# Side-chain changes in a minibinder against ribosomal protein S18-alanine N-acetyltransferase

Target sequence: MALNNVNLGYTREFTKRDLNQVMEIAESSFSEYYSNGLIMDLHKSWPQAFRVYVFGDRIIGFIVGSKVNSEEARVLLLAVDENYRGMGIGRLLLDEFLQLCLRENIISVRLEVRTDNDRAISFYKKLGFVITARMKAYYSDSSDAFTMWKVI

Starting binder sequence: EREYEKHGIKARVVRVLANMYGAGEVVDAEYDEKTKKLYLYFEDGSEITLKLNENKQITEIEFEPADER

The two are predicted to dock like this:
Amino acid sequence: MALNNVNLGYTREFTKRDLNQVMEIAESSFSEYYSNGLIMDLHKSWPQAFRVYVFGDRIIGFIVGSKVNSEEARVLLLAVDENYRGMGIGRLLLDEFLQLCLRENIISVRLEVRTDNDRAISFYKKLGFVITARMKAYYSDSSDAFTMWKVI
Amino acid sequence: EREYEKHGIKARVVRVLANMYGAGEVVDAEYDEKTKKLYLYFEDGSEITLKLNENKQITEIEFEPADER
């Protein structure tokens, strides 16, 4: 019954009023810094690919995507408030992004994940992503990333 | 019909994979029923191996660079 456990919330496109809450989740979820300007620029580039999960007045999670080219897209950011993990919110956000990609005739999706983030790697593998490469010293702290990829 | 198409892999997907690894044009393909692996051979001598599940979905990818082996 995992999807019914999130029936009190819903997803919608990001709007500017969500920025502060999205920034708070990003700060608690990622070691990398993301400025307000960068987040707003990502929204402008592909608004339909920037979605939030809302519960009451709160943003609980979000996804940001971008197009690499006419056939390939990228998950740039995906995060869920730590107190709400394990409830299928991340999967819901990713599934909606993949459906958008299908509607726009995108055939594959890639992302990067820290090589030591076993939980995220397992999450993406269960959703059909495969590891395609290891990128040395990819992050600002010199840690490695896996590139992961899915045909949709 | 190319060999990889017989196993559910579209030409567009092969081009994406080739571009990912800088491999150039695919020149041959081979499928091993025992291992469920599809081998893609490229003009530069490199190879991409795709492991397929029962639904013809890719579950693993391995890249072998050209002839530095």

The target is ribosomal protein S18-alanine N-acetyltransferase. The site comprises its strand residues S108, V130, I131, T132, W149 and V151 and its loop residues E71, I107 and G128. The 69-residue binder faces this surface with helix 2 (R12, V13, V16, L17, M20 and Y21), a loop (I58) and strand 4 (I61). All changes are made in the binder, and every residue numbered above 69 belongs to the target.

All structures and binding outcomes described here are predicted, not measured. Each mutant is built on and compared with the parent sequence, meaning the best design up to that point.

## 1. L17A

Binder L17, in helix 2, rests against target W149. With L17A, predicted binding is essentially unaffected, and the parent sequence is kept.

A17 only grazes W149, but binder V16 gains contact with target E72, and binder Y21 and I61 settle against T132. These new contacts may offset the lost packing.

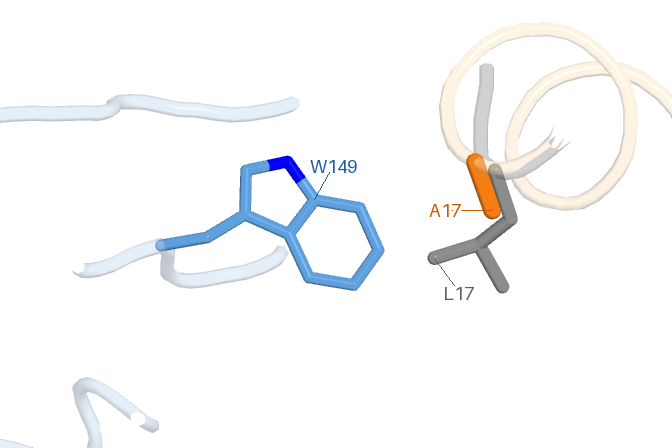
L17A beside target W149, with the old side chain in gray, the new one in orange and the target in blue. Only one of the repeated predictions is pictured each time, with dashes for its possible hydrogen bonds; the text counts only contacts that most of the models share.

## 2. M20S

M20, further along helix 2, lies across target T132 and W149. The computed binding call for M20S is a large loss.

The mutant cannot be placed reliably on the target. Serine is probably too short and polar to replace methionine's cover of the threonine and the indole ring.

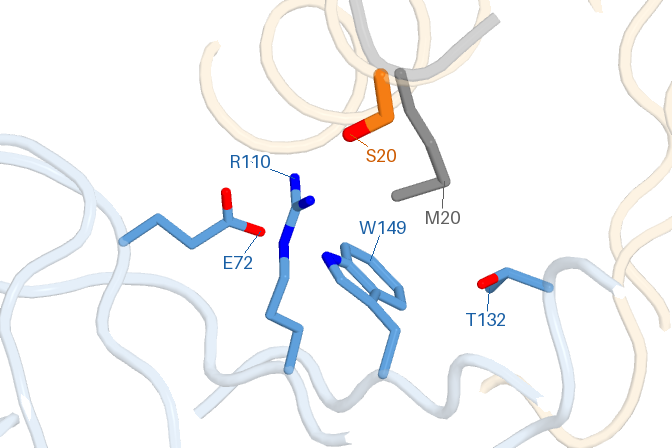
M20S with target E72, R110, T132 and W149.

## 3. E60Q

E60Q removes the charge from a strand 4 residue that only brushes target V130. The predicted verdict is neutral, and the change is not retained.

Q60 makes the same marginal contact, which suggests that the negative charge here matters little.

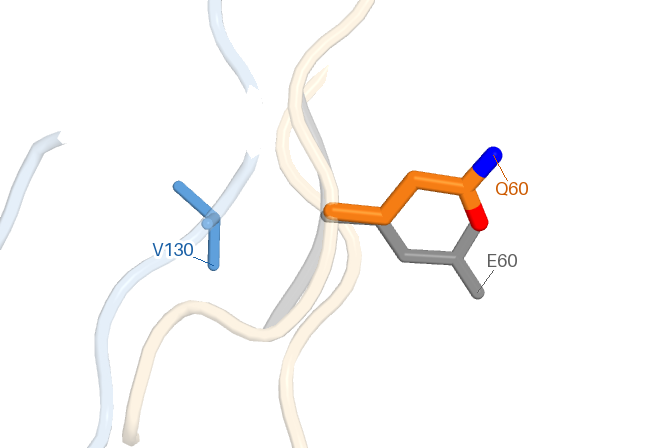
E60Q beside target V130.

## 4. R12M+Y21W

In helix 2, R12 forms a salt bridge with target E71 and leans on I107, while Y21 hydrogen-bonds to the backbone of T132. Given R12M+Y21W, the mutant is expected to fall far short of the parent sequence in binding.

No dependable complex emerges. Methionine cannot form the salt bridge and tryptophan lacks the tyrosine hydroxyl, so either change could be responsible.

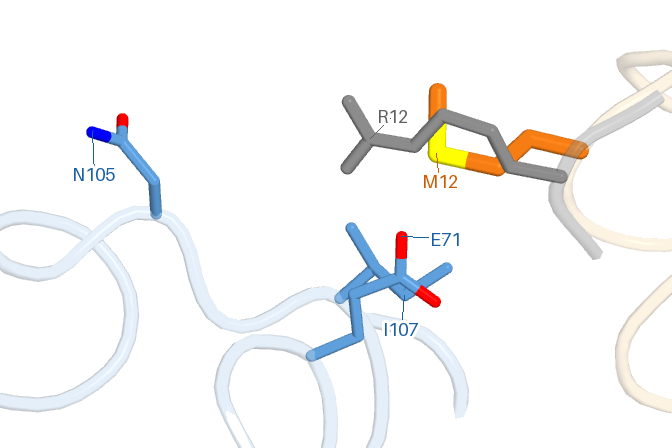
R12M with target E71, N105 and I107.

## 5. V16L+Y21S

V16, in the middle of the helix 2 contact face, touches target I107 and W149, and Y21 bonds to the T132 backbone. With V16L+Y21S, predicted binding suffers severely.

The binder's placement becomes uncertain. Serine is probably too short to reach the target backbone, and leucine alters the shape presented to W149, but the two effects cannot be separated.

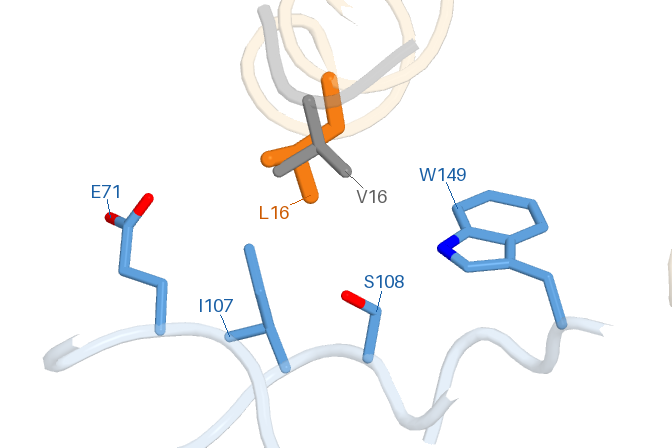
V16L with target E71, I107, S108 and W149.

## 6. V16Y

V16Y puts an aromatic ring where valine meets target I107 and W149. The computed binding call is a large loss.

No well-defined binding mode is found. The space between these target side chains may suit a compact aliphatic group better than a long, rigid phenol.

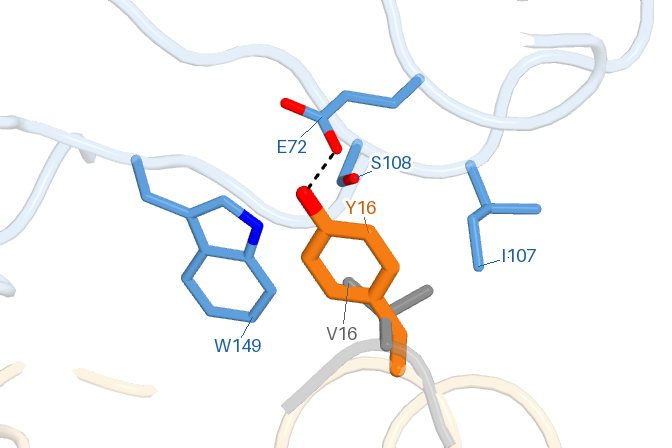
V16Y with target E72, I107, S108 and W149.

## 7. V16Y+M20L

This mutant replaces both V16, which contacts target I107 and W149, and M20, which contacts T132 and W149. The predicted verdict is a loss.

Y16 packs against and hydrogen-bonds to both E72 and W149 but leaves I107, while L20 keeps only T132. The loss is milder than with V16Y alone, so leucine may help make room for the ring. Even so, the new hydrogen bonds do not appear to repay the lost nonpolar contacts.

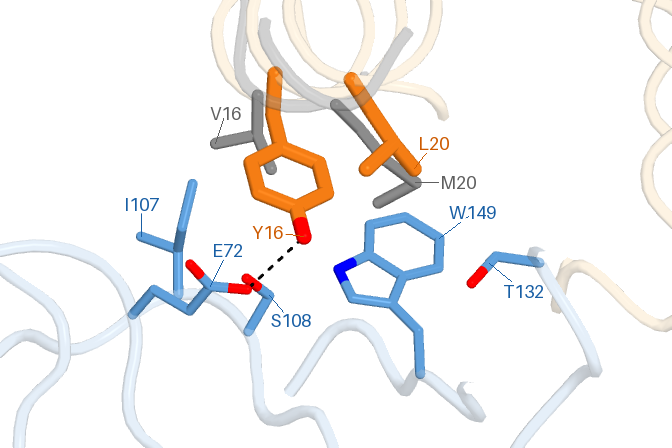
V16Y+M20L with target E72, I107, S108, T132 and W149.

## 8. Y21F

Y21F removes only the hydroxyl from the tyrosine that bonds to the target's T132 backbone. The mutant is expected to bind less well than the parent sequence.

F21 scarcely reaches T132. Because the ring is preserved, the missing hydrogen bond is the likely cause.

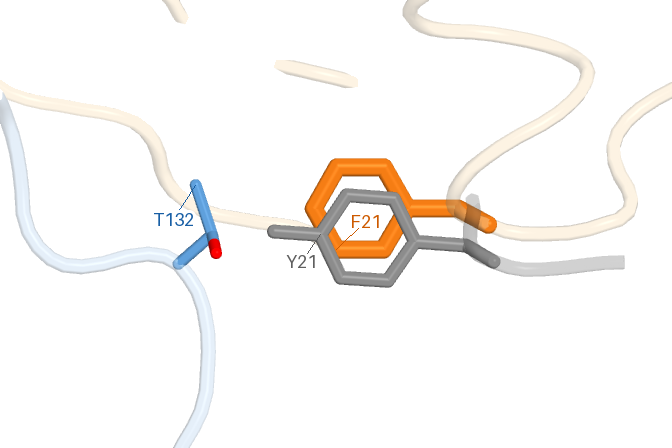
Y21F beside target T132.

## 9. Y21D

Y21D replaces the same partner of the T132 backbone with a short, acidic residue. Predicted binding suffers greatly.

The mutant has no trustworthy docked position. Aspartate offers neither tyrosine's reach nor its hydrogen-bond donor. The heavier loss than with phenylalanine suggests that removing the ring, or adding a charge, carries a further cost.

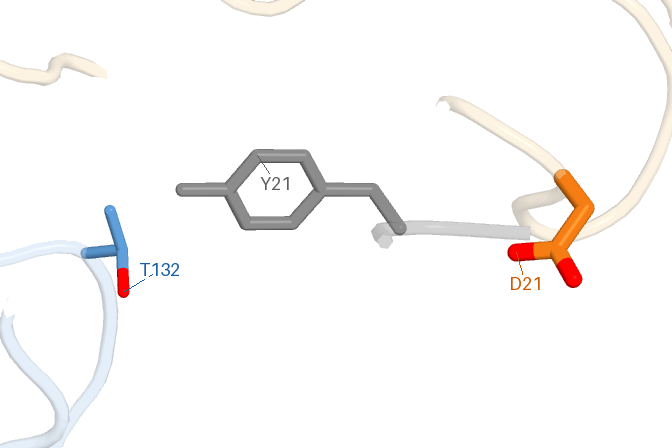
Y21D laid onto the parent's pose, beside target T132.

## 10. V16I+E60M

V16 in helix 2 sits against target I107 and W149, while E60 in strand 4 skims V130. The computed binding call for V16I+E60M is a gain, and this mutant becomes the parent sequence.

I16 keeps both partners, and M60 remains only lightly in touch with V130, so the contacts do not explain the gain. Isoleucine retains valine's β-branching and adds one carbon, which may fill the space better, but neither change is tested alone.

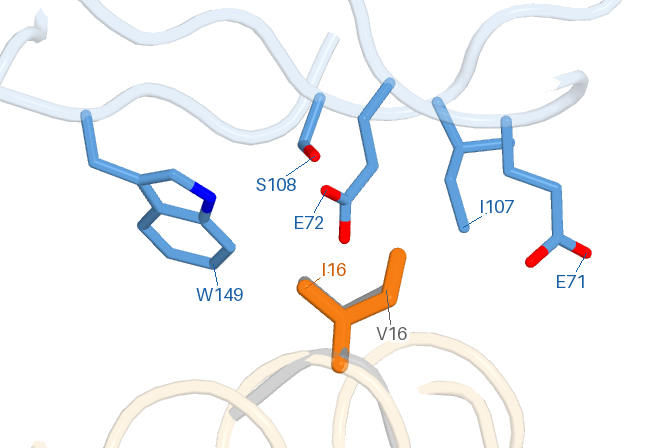
V16I with target E71, E72, I107, S108 and W149.

## 11. R12H+I61L

In the new parent sequence, R12 leans on target I107 without its earlier salt bridge, and I61 in strand 4 contacts V130 and W149. The predicted verdict on R12H+I61L is a loss, and the pair is dropped.

H12 still meets I107, L61 trades its contacts for T132, and binder I58 picks up V130. Reduced packing on W149 may contribute, though this mutant alone cannot show which change is at fault.

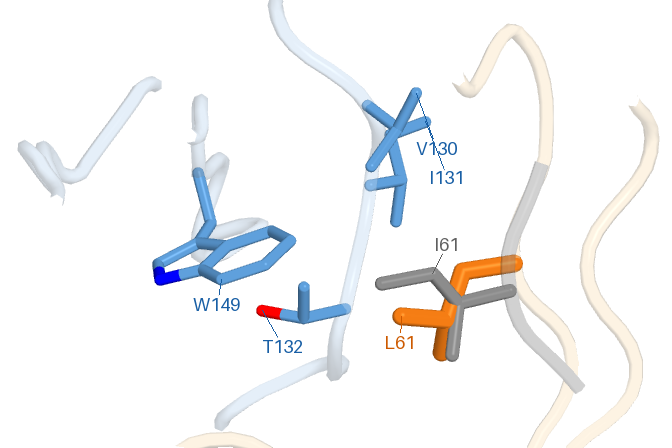
I61L with target V130, I131, T132 and W149.

## 12. L17Y

L17Y enlarges the helix 2 leucine that rests on target W149. The mutant is expected to fall well below the parent sequence in binding.

No reliable pose is obtained. Since alanine is tolerated in the starting design, crowding or a poorly placed hydroxyl is a likelier cause than the loss of leucine itself.

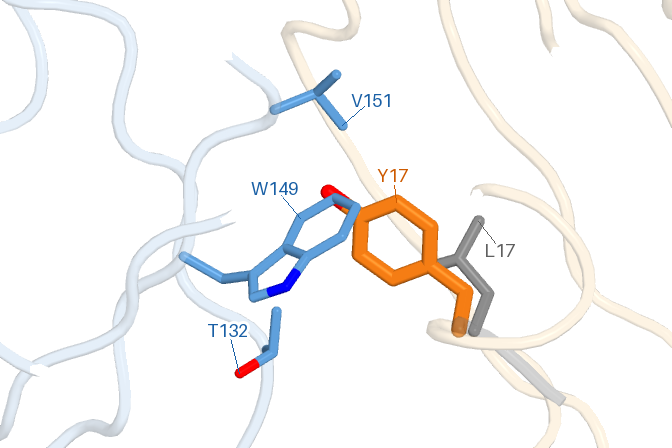
L17Y laid onto the parent's pose, with target T132, W149 and V151.

## 13. I58A

I58 reaches from a binder loop to target W149. With I58A, predicted binding drops sharply.

The complex is no longer modelled with confidence. A methyl group probably leaves a gap beside the indole, although isoleucine may also help hold the loop in shape.

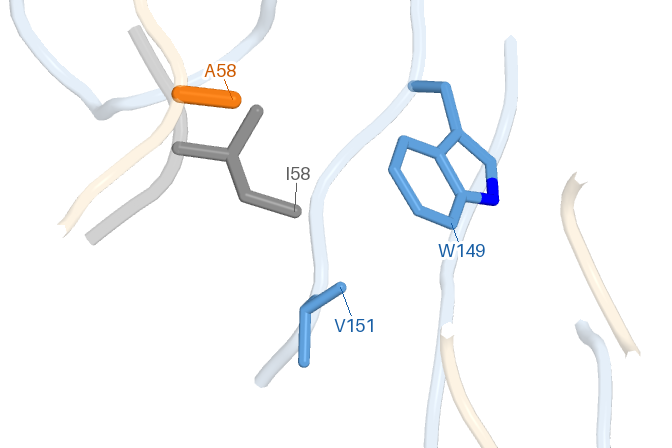
I58A with target W149 and V151.

## 14. I61L

I61L, now made alone, moves the branch point of the strand 4 side chain that contacts target V130 and W149. The computed binding call is a gain, and the change joins V16I+E60M in the parent sequence.

L61 keeps W149 and gives up V130, while binder V13 gains contact with W149. Closer packing around the indole is a plausible reason. The comparison also points to R12H as the harmful change in mutant 11.

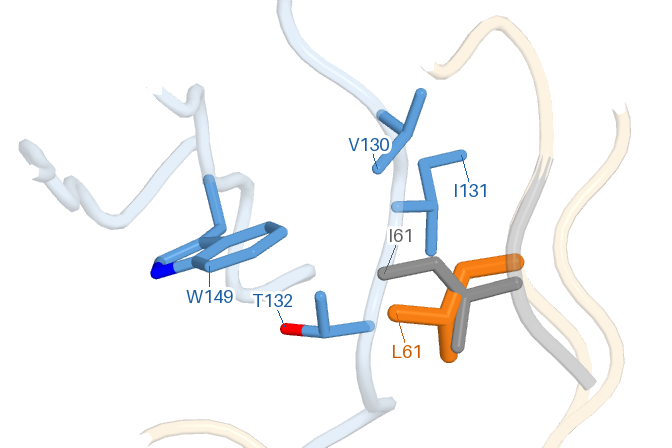
I61L with target V130, I131, T132 and W149.

## 15. M20V

M20V places a short, β-branched residue where methionine spans target T132 and W149. The predicted verdict is a large loss.

The binder finds no convincing position. With both valine and serine disfavored, nonpolar character alone seems insufficient, and methionine's length and flexibility probably matter.

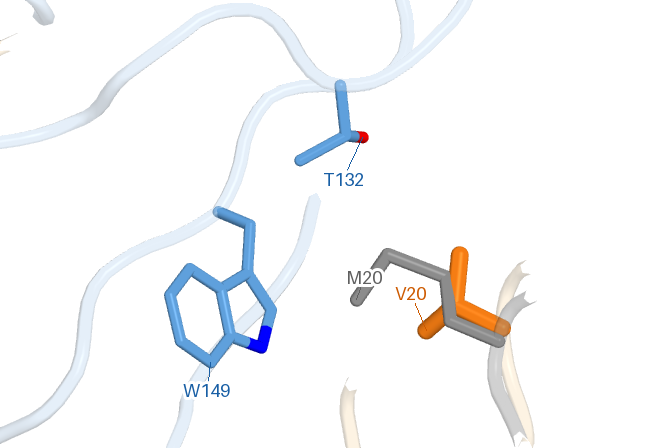
M20V with target T132 and W149.

## 16. L17N

L17N exchanges the leucine on target W149 for a polar residue of similar size. The mutant is expected to bind far less well than the parent sequence.

Its binding mode is unresolved. An amide shielded from water needs hydrogen-bond partners, a demand that the tolerated alanine does not make. Asparagine may also weaken helix 2.

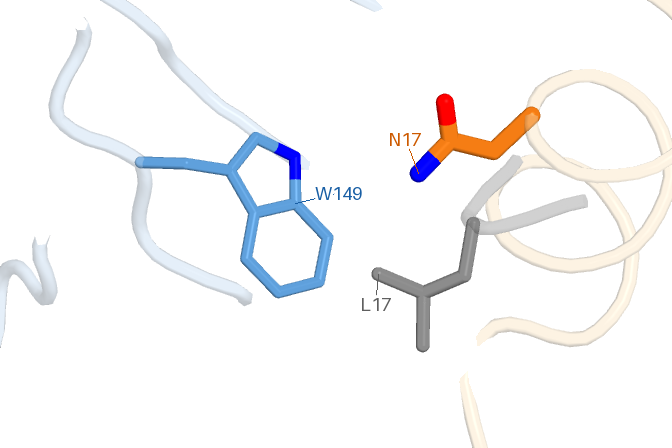
L17N beside target W149.

## 17. R12F

R12F substitutes an aromatic ring for the helix 2 arginine lying against target I107. Predicted binding suffers heavily.

No credible complex results. Together with the histidine result, this suggests that the position prefers a long, flexible, positively charged side chain, perhaps because acidic E71 is nearby.

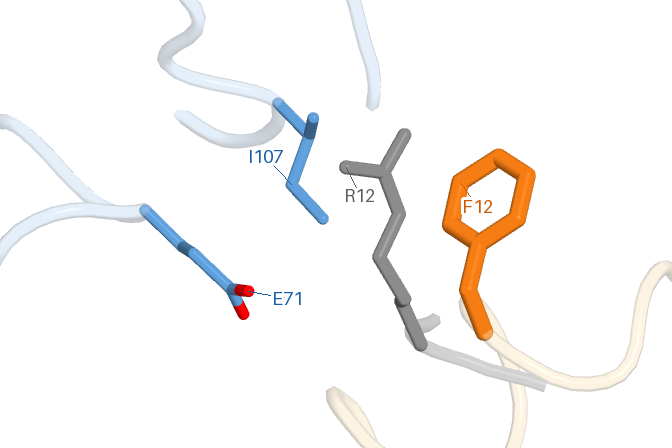
R12F with target E71 and I107.

## 18. R15E+Y21W

In the current parent sequence, R15 of helix 2 forms the salt bridge with target E71, and Y21 bonds to the T132 backbone. The computed binding call for R15E+Y21W is a large loss.

E15 makes no lasting contact with the target, and W21 lies on T132 without the hydrogen bond. Binder R12 takes over the bridge to E71, while V13 loses W149. Charge repulsion and the missing hydrogen bond may both contribute, and neither change is isolated.

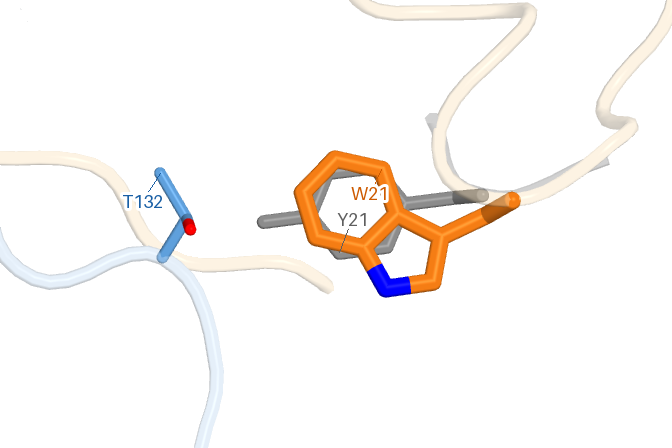
Y21W beside target T132.

## The final design and what the target favors

The best design is mutant 14, which carries V16I+E60M+I61L. It is predicted to bind far better than the starting design, and its interface is modelled with confidence.

Final binder sequence: EREYEKHGIKARVVRILANMYGAGEVVDAEYDEKTKKLYLYFEDGSEITLKLNENKQITMLEFEPADER

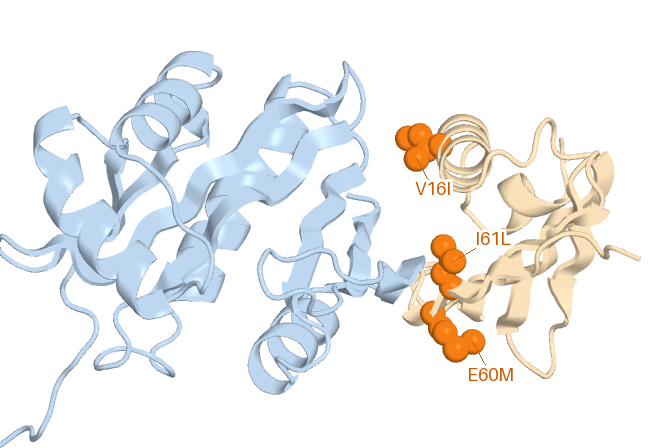
The final complex, with the target in pale blue, the binder in pale orange and the side chains that differ from the start as orange spheres.

The predictions favor a binder that surrounds target W149 with fitted, nonpolar side chains, here V13, I16, L17, M20, I58 and L61. Position 20 does best with methionine's reach, position 58 with isoleucine's bulk, and position 61 with leucine rather than isoleucine. Position 16 suits a β-branched residue that also meets target I107, although the gain with isoleucine is seen only alongside E60M. Position 17 accepts leucine or, in the starting design, alanine, and position 60 does not need its charge.

Around this patch, the predictions favor tyrosine at binder position 21 for its hydrogen bond to the T132 backbone, and arginine at position 12 against I107. Arginine at position 15 pairs with E71, though its separate contribution is untested. The changes to avoid, by the same predictions, are aromatic rings at positions 12, 16 and 17, a polar amide at 17, short side chains at 20 and 58, and replacement of the tyrosine at 21.